The target is a DUF4351 domain-containing protein from Actinomycetes.

Target sequence: MNADVLKNFEPQSNFAKTHLSKGRVAGEADALLRVLAARRIVVPDDVRGRIEGCEDLEQLGRWIDRAATAESMDDLFV

Starting antibody Fv, numbered sequentially along its heavy (H:) and light (L:) chains: VH: EVQLLESGGGLVQPGGSLRLSCAASGFTFSKKSMSWVRQAPGKGLEWVSAILRRGSYTYYADSVKGRFTISRDNSKNTLYLQMNSLRAEDTAVYYCAKELESYSAMDFWGQGTLVTVSS VL: DIQMTQSPSSLSASVGDRVTITCRASQSIKNYLNWYQQKPGKAPKLLIYAASKLESGVPSRFSGSGSGTDFTLTISSLQPEDFATYYCQQFRLYPITFGQGTKVEIK

Structure prediction before any mutation:
């Protein structure tokens, strides 16, 4: 999602809010995957798909927090 | 039916280069992580490299880092291994392997292609 | 890196014997362990994934157990087609590592 198109107005339309939310979700999913890669944790394809498909920013944030100290992928899921 | 077919092996001198290919069919290649695993004659299995399904992350064994490059072309259902600065200890049969969607187990392997590095 | 050590390196057994092969990880890998069978001149074949889950088409005489650092592959009644080399493999962290293999030979 190209957030630069939207930078000059308050997102009050459903279209604008949806695209900003998708951009933040994709960004947080990318951040999570980067942390896991930096820690060399093996992420099976189904878990990767679950992360990439998550639309819940609070859930992604919790997973990012856990990934900072995770020993394996199971440590993300409580 | 899953099929993996390696090609590009052969005889090469130390310091030389070789590019292996693995043609894949019978599954959605773009959704699967792939690995290269090698086996020197009479020896055990050694994992070489993995590439995640979209190609954005790659991983290497220390023995090949900086010399080997894994890549994939999802439009051609093909996995590659570019091998540079080859050494005698790189002599092995090279297998490509598909990962099981859960658990990253290598559930299907090709028949392998032989790389011989010899003066 | 996580080192995988198999024991024994080789064994001789008769058809019908119960065979156990062990695999030890240098640090905890929880249940992130797979077992493979390889016959001479052939590619490896997945037997067990996630320490104890039997791959489709693998006979029920094969079983896996363990968690943490110590794992066992068991063949309850050895068959002629089971003479092969067996490898464990961890998938907790990169780099992926295999054990050195256990060759099961005919007695």
């Amino acid at each position: 999602m190209n957030a630069d198109v939207l930078k000059n107005f308050e997102p009050q339309s459903n279209f604008a809010k949806t695209h900003l939310s998708k951009g933040r979700v994709a960004g947080e999913a990318d951040a999570l995957l980067r942390v896991l890669a930096a820690r060399r944790i093996v992420v099976p394809d189904d878990v990767r798909g679950r992360i990439e498909g998550c639309e819940d920013l609070e859930q992604l944030g919790r997973w990012i927090d856990r990934a900072a100290t995770a020993e394996s992928m199971d440590d993300l899921f409580v | 039916e899953v099929q993996l077919l390696e090609s590009g092996g052969g005889l090469v001198q130390p310091g030389g280069s070789l590019r292996l290919s693995c043609a894949a069919s019978g599954f959605t290649f773009s959704k699967k992580s792939m690995s290269w695993v090698r086996q020197a004659p009479g020896k055990g299995l050694e994992w070489v490299s993995a590439i995640l399904r979209r190609g954005s992350y790659t991983y290497y064994a220390d023995s090949v880092k900086g010399r080997f490059t894994i890549s994939r072309d999802n439009s051609k259902n093909t996995l590659y291994l570019q091998m540079n600065s080859l050494r005698a200890e790189d002599t092995a049969v090279y297998y490509c392997a598909k990962e099981l969607e859960s658990y990253s187990a290598m559930d299907f392997w090709g028949q392998g292609t032989l790389v011989t590095v010899s003066s | 890196d996580i080192q995988m050590t198999q024991s024994p390196s080789s064994l001789s057994a008769s058809v019908g014997d119960r065979v156990t092969i062990t695999c030890r990880a240098s640090q905890s890998i929880k249940n992130y362990l797979n077992w493979y069978q390889q016959k001479p001149g052939k590619a490896p074949k997945l037997l067990i994934y996630a320490a104890s889950k039997l791959e489709s088409g693998v006979p029920s005489r094969f079983s896996g157990s363990g968690s943490g650092t110590d794992f066992t592959l068991t063949i309850s009644s050895l068959q002629p087609e089971d003479f092969a080399t067996y490898y464990c493999q961890q998938f907790r962290l990169y780099p992926i590592t295999f054990g050195q293999g256990t060759k099961v030979e005919i007695k």

All structures and binding effects here are computed predictions, and experiments might show something different.

## Variant 1: H:Glu101

Introduced into the binder, H:E101S improves the predicted affinity. In CDR-H3, glutamate and serine both make backbone hydrogen bonds to target Asp45 and Asp46, but glutamate also presses against those two acids. Serine probably helps by keeping the bonds while removing the repulsion. We carry it forward.

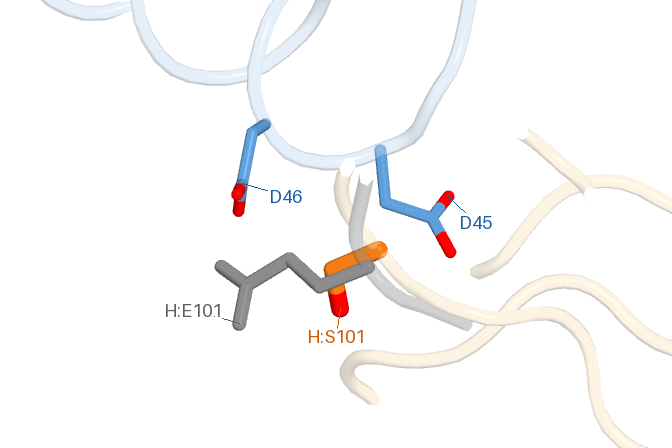
H:E101S, with the old side chain in gray, the new one in orange, and target Asp45 and Asp46 in blue. The close-ups each come from a single predicted structure, whose polar contacts are dashed; the discussion ignores those that don't recur across predictions.

## Variant 2: H:Lys32 and L:Tyr32

Against the best design so far, the variant with H:K32N and L:Y32T loses on predicted affinity. Either residue at H:32 only grazes target Asp45. L:Tyr32, however, rests on target Ser72 and hydrogen-bonds to Asp74, while the shorter threonine holds no lasting contact. That is the likelier cost.

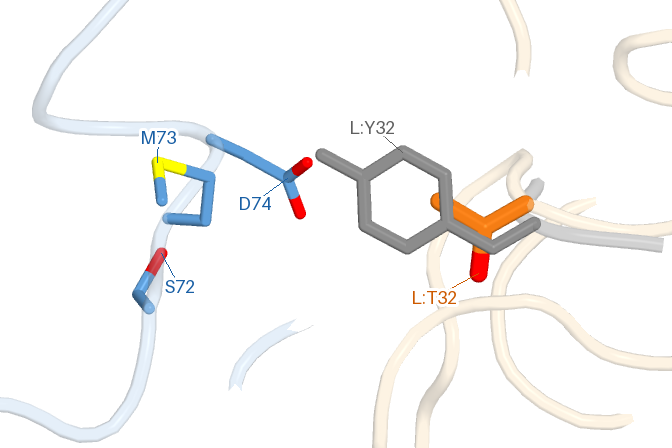
L:Y32T beside target Ser72, Met73 and Asp74.

## Variant 3: H:Tyr57 and H:Ser102

Now H:Y57H with H:S102N, versus the best design so far: weaker predicted binding. Histidine keeps tyrosine's contact with target Ala37 but loses Arg48. Asparagine lies against target Asp46 without serine's hydrogen bond. Either loss could be responsible.

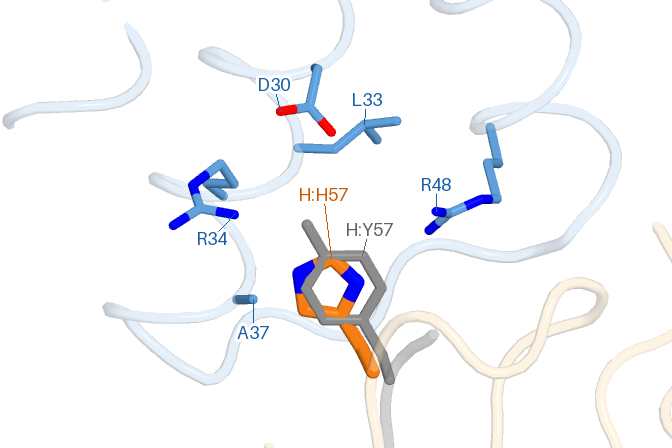
H:Y57H with target Leu33, Arg34, Ala37 and Arg48.

## Variant 4: H:Ser33 and L:Tyr32

The computed affinity conferred by H:S33V and L:Y32R trails far behind that of the best design so far. Valine lacks the hydroxyl that serine offers target Asp45, and arginine replaces the tyrosine bonded to target Asp74. Both sites may suffer, but the variant cannot be placed reliably, so its contacts are unknown.

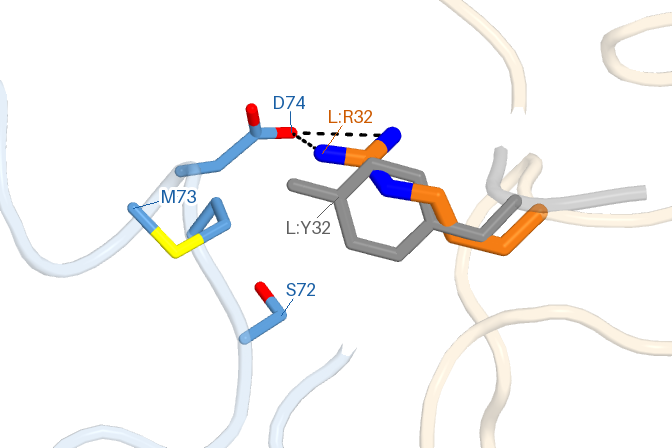
L:Y32R with target Ser72, Met73 and Asp74.

## Variant 5: H:Arg54 and three light-chain positions

If we make H:R54V, L:Y32H, L:R92I and L:P95Y, the binder is expected to bind far worse. The two arginines formed salt bridges to target Glu52 and Glu71, the tyrosine bonded to Asp74, and the proline just brushed Arg40. Losing positive charge near acids may hurt, but no dependable structure emerges to support that idea.

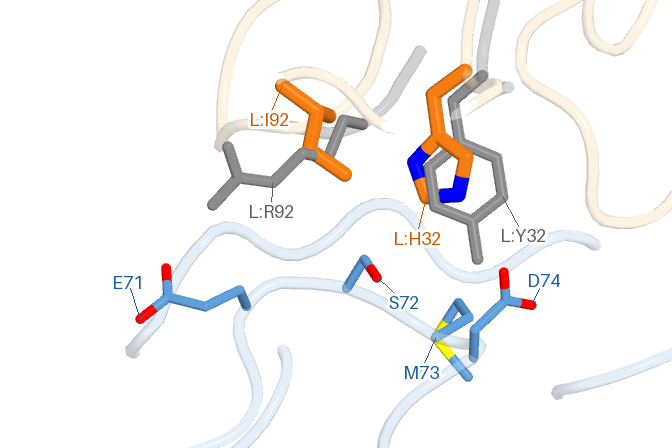
L:R92I and L:Y32H laid onto the earlier design's pose, near target Glu71 through Asp74.

## Variant 6: L:Tyr32

The L:Y32H variant's modelled grip on the target is looser than before. Histidine only skims target Ser72 and Asp74, giving up tyrosine's packing and hydrogen bonds. In this setting, the smaller ring seems to lack the reach.

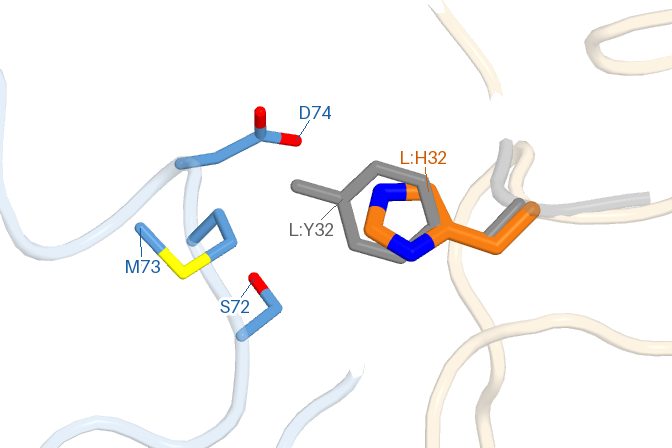
L:Y32H beside target Ser72, Met73 and Asp74.

## Variant 7: H:Ser101 and L:Arg92

Introduced together, H:S101N and L:R92K leave the predicted affinity about the same. Asparagine, also uncharged, preserves the backbone bonds to target Asp45 and Asp46. Lysine keeps the backbone bond to target Val42 but lets go of Glu71, while some packing appears elsewhere. The backbone bonds may be what matters most here. We keep neither substitution.

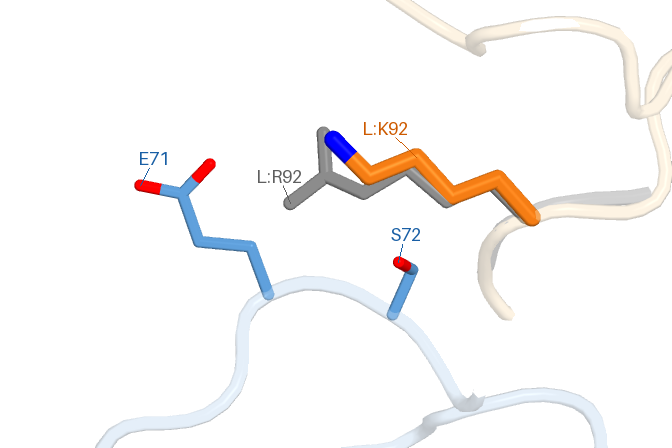
L:R92K beside target Glu71 and Ser72.

## Variant 8: H:Leu52 and L:Lys30

Against the best design so far, the variant with H:L52I and L:K30R wins on predicted affinity. Isoleucine settles against target Arg48, which leucine hardly reached, although H:Tyr57 loses its own contact there. Arginine retains lysine's bonds to target Ser72 and Asp75 and adds a salt bridge to Glu71, plausibly because its broad charged group can span both acids. Either could help, and both go forward.

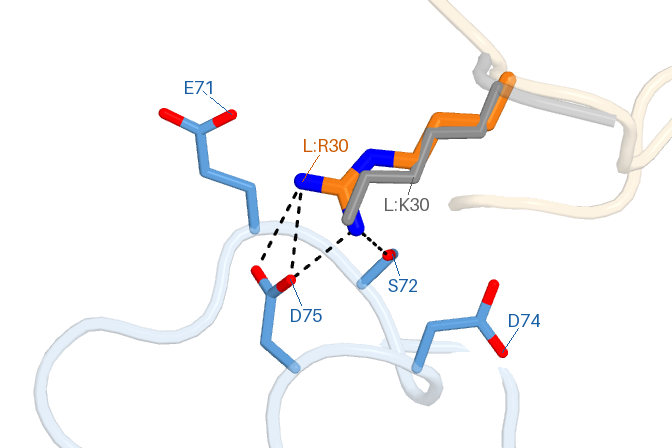
L:K30R with target Glu71, Ser72, Asp74 and Asp75.

## Variant 9: L:Tyr32

L:Y32P versus the best design so far: much weaker predicted binding. The contacts with target Ser72 and Asp74 vanish here, L:Arg30 loses target Glu71, and even H:Tyr57 loses contacts with target Leu33 and Arg34. Proline's rigid backbone may distort CDR-L1 and shift the whole fit.

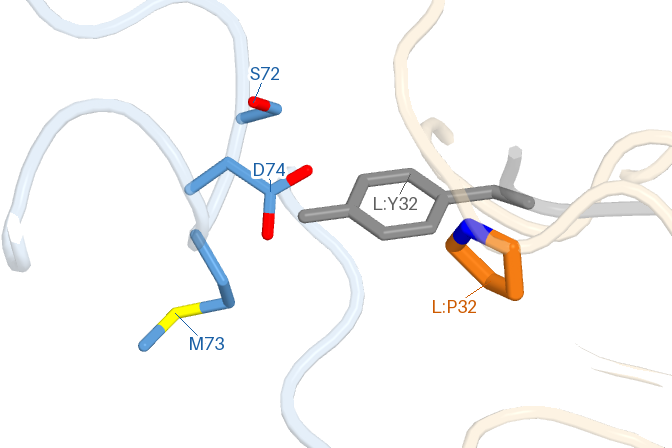
L:Y32P beside target Ser72, Met73 and Asp74.

## Variant 10: H:Lys32 and L:Arg92

The computed affinity conferred by H:K32H and L:R92K roughly equals that of the best design so far. H:32 remains at the fringe of target Asp45. L:Lys92 drops a hydrogen bond to target Glu71 but retains the packing and the backbone bond to Val42, so the lost bond looks dispensable. The design stays unchanged.

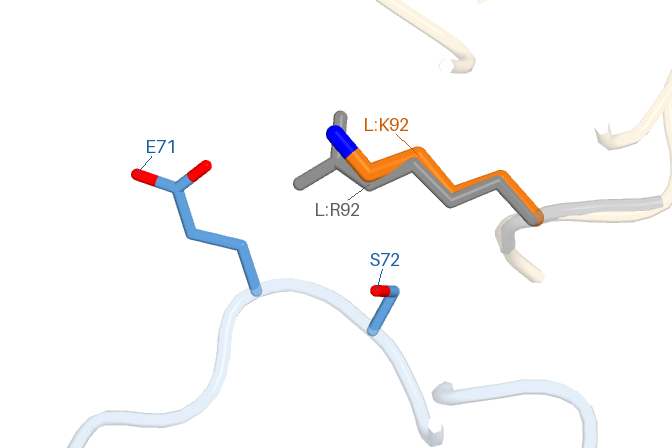
L:R92K with target Glu71 and Ser72.

## Variant 11: L:Tyr32 and three heavy-chain positions

If we make H:K31V, H:S33D, H:S102N and L:Y32R, the binder is expected to bind far worse. H:31 had little contact to lose, but H:Asp33 forfeits serine's hydrogen bonds to target Asp45, perhaps through charge repulsion. H:Ser101 loses its backbone bonds too. H:Asn102 now bonds to the target backbone at Asp45 and Asp46, and L:Arg32 trades tyrosine's contacts for a salt bridge with target Asp74, yet these gains apparently cannot compensate.

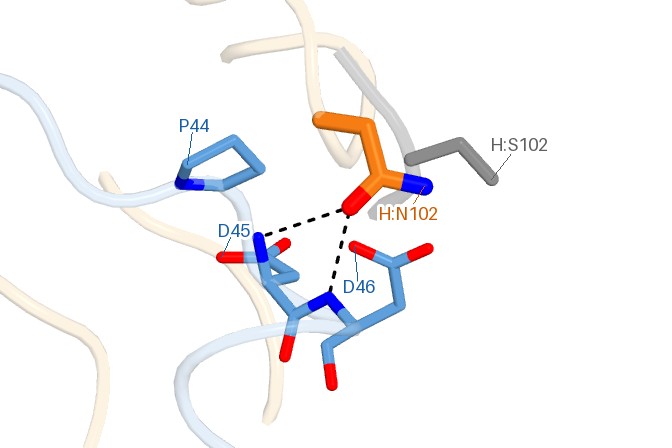
H:S102N beside target Pro44, Asp45 and Asp46.

## Variant 12: H:Tyr57

The H:Y57F variant's modelled grip is about as tight as before. Phenylalanine still covers target Leu33, Arg34 and Ala37, without the hydrogen bond to the Arg34 backbone. The ring seems to matter more than the hydroxyl, though a new salt bridge from L:Arg30 to target Asp74 could mask a cost. Tyrosine stays.

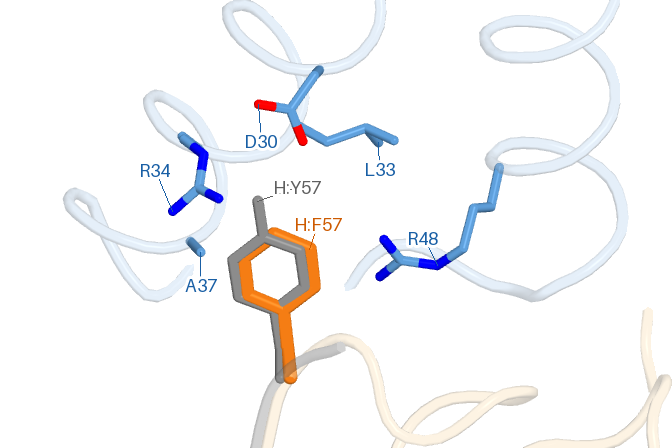
H:Y57F with target Leu33, Arg34 and Ala37.

## Variant 13: H:Lys32

Introduced alone, H:K32H essentially conserves the predicted affinity. Both side chains make only glancing contact with target Asp45, which may explain why the charge matters so little. We keep lysine.

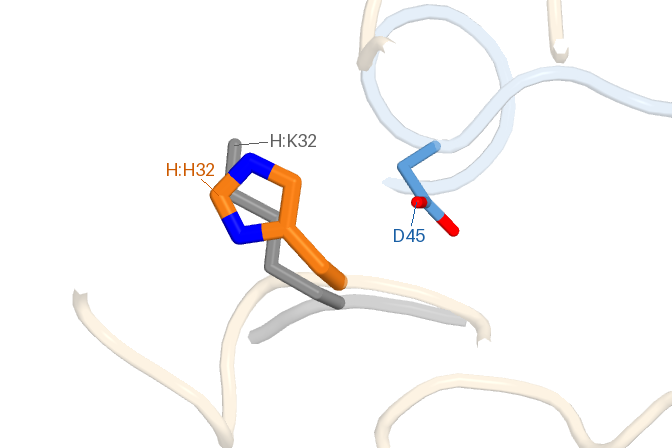
H:K32H near target Asp45.

## Variant 14: H:Lys32 and three light-chain positions

Against the best design so far, the variant combining H:K32H, L:Y32H, L:F91I and L:R92K wins on predicted affinity. L:His32 hydrogen-bonds to target Asp74, though without tyrosine's packing, and L:Lys92 holds the backbone bond to target Val42. H:32 and L:91 remain marginal contacts, and H:Ser102 loses its bond to target Asp46.

These contacts do not explain the gain. Recall that L:Y32H alone was unfavorable in an earlier design. Perhaps the smaller L:Ile91 lets histidine sit differently, but no variant isolates that effect. All four substitutions go forward.

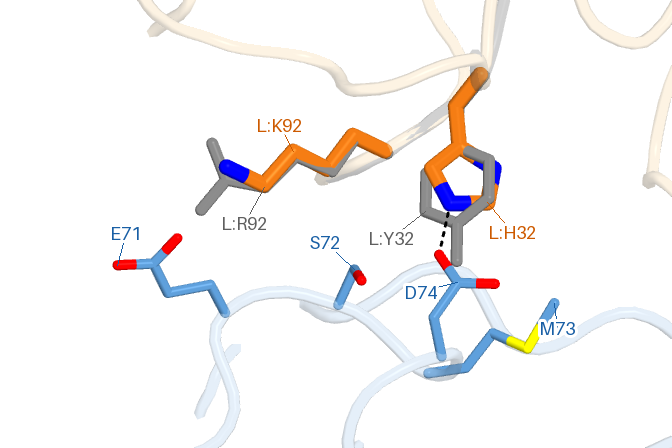
L:R92K and L:Y32H beside target Glu71 through Asp74.

## Variant 15: L:Arg30 and three heavy-chain positions

The computed affinity conferred by H:S33T, H:R53Y, H:A105P and L:R30Y falls far below that of the best design so far. Threonine preserves the bonds to target Asp45, but the tyrosines exchange salt bridges to target Glu52, Glu71 and Asp75 for packing and hydrogen bonds, probably a poor trade on such acidic patches. H:105 has no stable contact either way, though proline might bend its loop, where H:Ser101 loses a backbone bond to target Asp45.

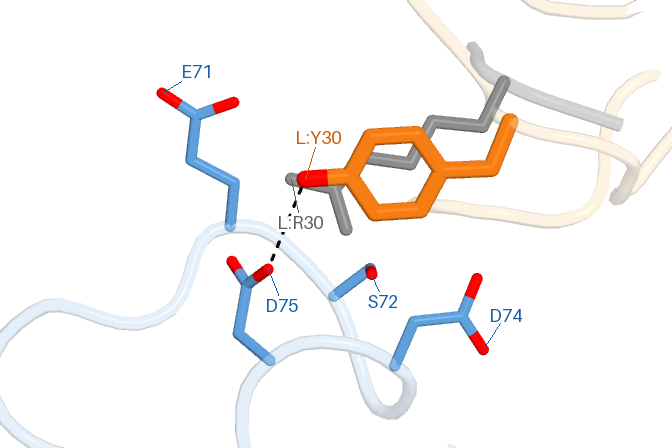
L:R30Y with target Glu71, Ser72, Asp74 and Asp75.

## Variant 16: H:Tyr57 and H:Ser102

If we make H:Y57F and H:S102T, the binder is expected to bind about equally well. Phenylalanine again keeps the packing while shedding the hydrogen bond to target Arg34. Threonine, like serine in this design, scarcely meets target Pro44 and Asp46. Neither is adopted.

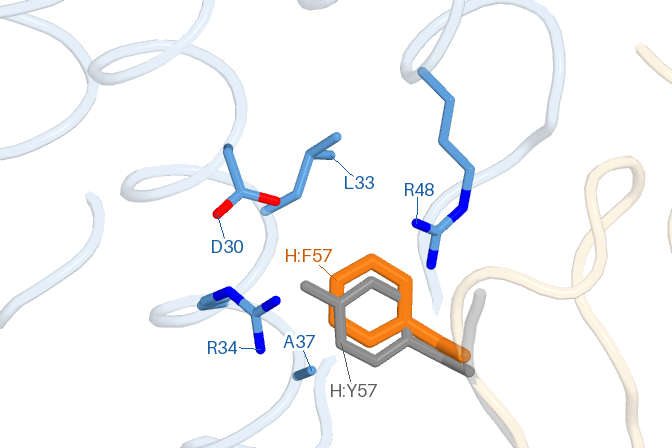
H:Y57F beside target Leu33, Arg34 and Ala37.

## What this target wants

The best design overall is variant 14, predicted to bind far better than the start. It carries H:K32H, H:L52I, H:E101S, L:K30R, L:Y32H, L:F91I and L:R92K.

Final sequence: VH: EVQLLESGGGLVQPGGSLRLSCAASGFTFSKHSMSWVRQAPGKGLEWVSAIIRRGSYTYYADSVKGRFTISRDNSKNTLYLQMNSLRAEDTAVYYCAKELSSYSAMDFWGQGTLVTVSS VL: DIQMTQSPSSLSASVGDRVTITCRASQSIRNHLNWYQQKPGKAPKLLIYAASKLESGVPSRFSGSGSGTDFTLTISSLQPEDFATYYCQQIKLYPITFGQGTKVEIK

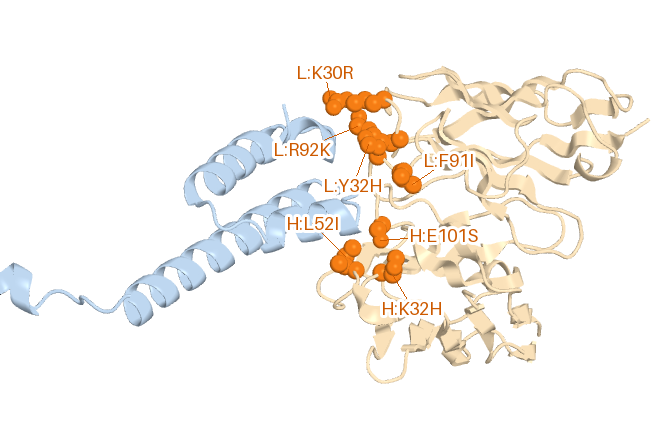
The final complex, with the target pale blue, the binder pale orange and side chains that differ from the start as orange spheres.

So what do the predictions favor? Around target Asp45 and Asp46, they favor small, neutral, polar residues: serine at H:33, and serine or perhaps asparagine at H:101. Other acids are met with positive charge, H:Arg53 and H:Arg54 facing target Glu52, and L:Arg30 facing target Glu71 and Asp75. Between these patches, L:92, as arginine or lysine, and L:Tyr94 pair with the target backbone at Val42 and Arg40.

For packing, they favor tyrosine or phenylalanine at H:57 against the target helix bearing Ala37, with H:Ile52 on target Arg48. At L:32, they favor a ring that hydrogen-bonds to target Asp74: tyrosine, or histidine in the final combination.

They argue against acids at H:101 and probably H:33, and against proline or a short side chain at L:32. With less certainty, since those substitutions came in groups, they also argue against removing the positive charges that meet the target's acids.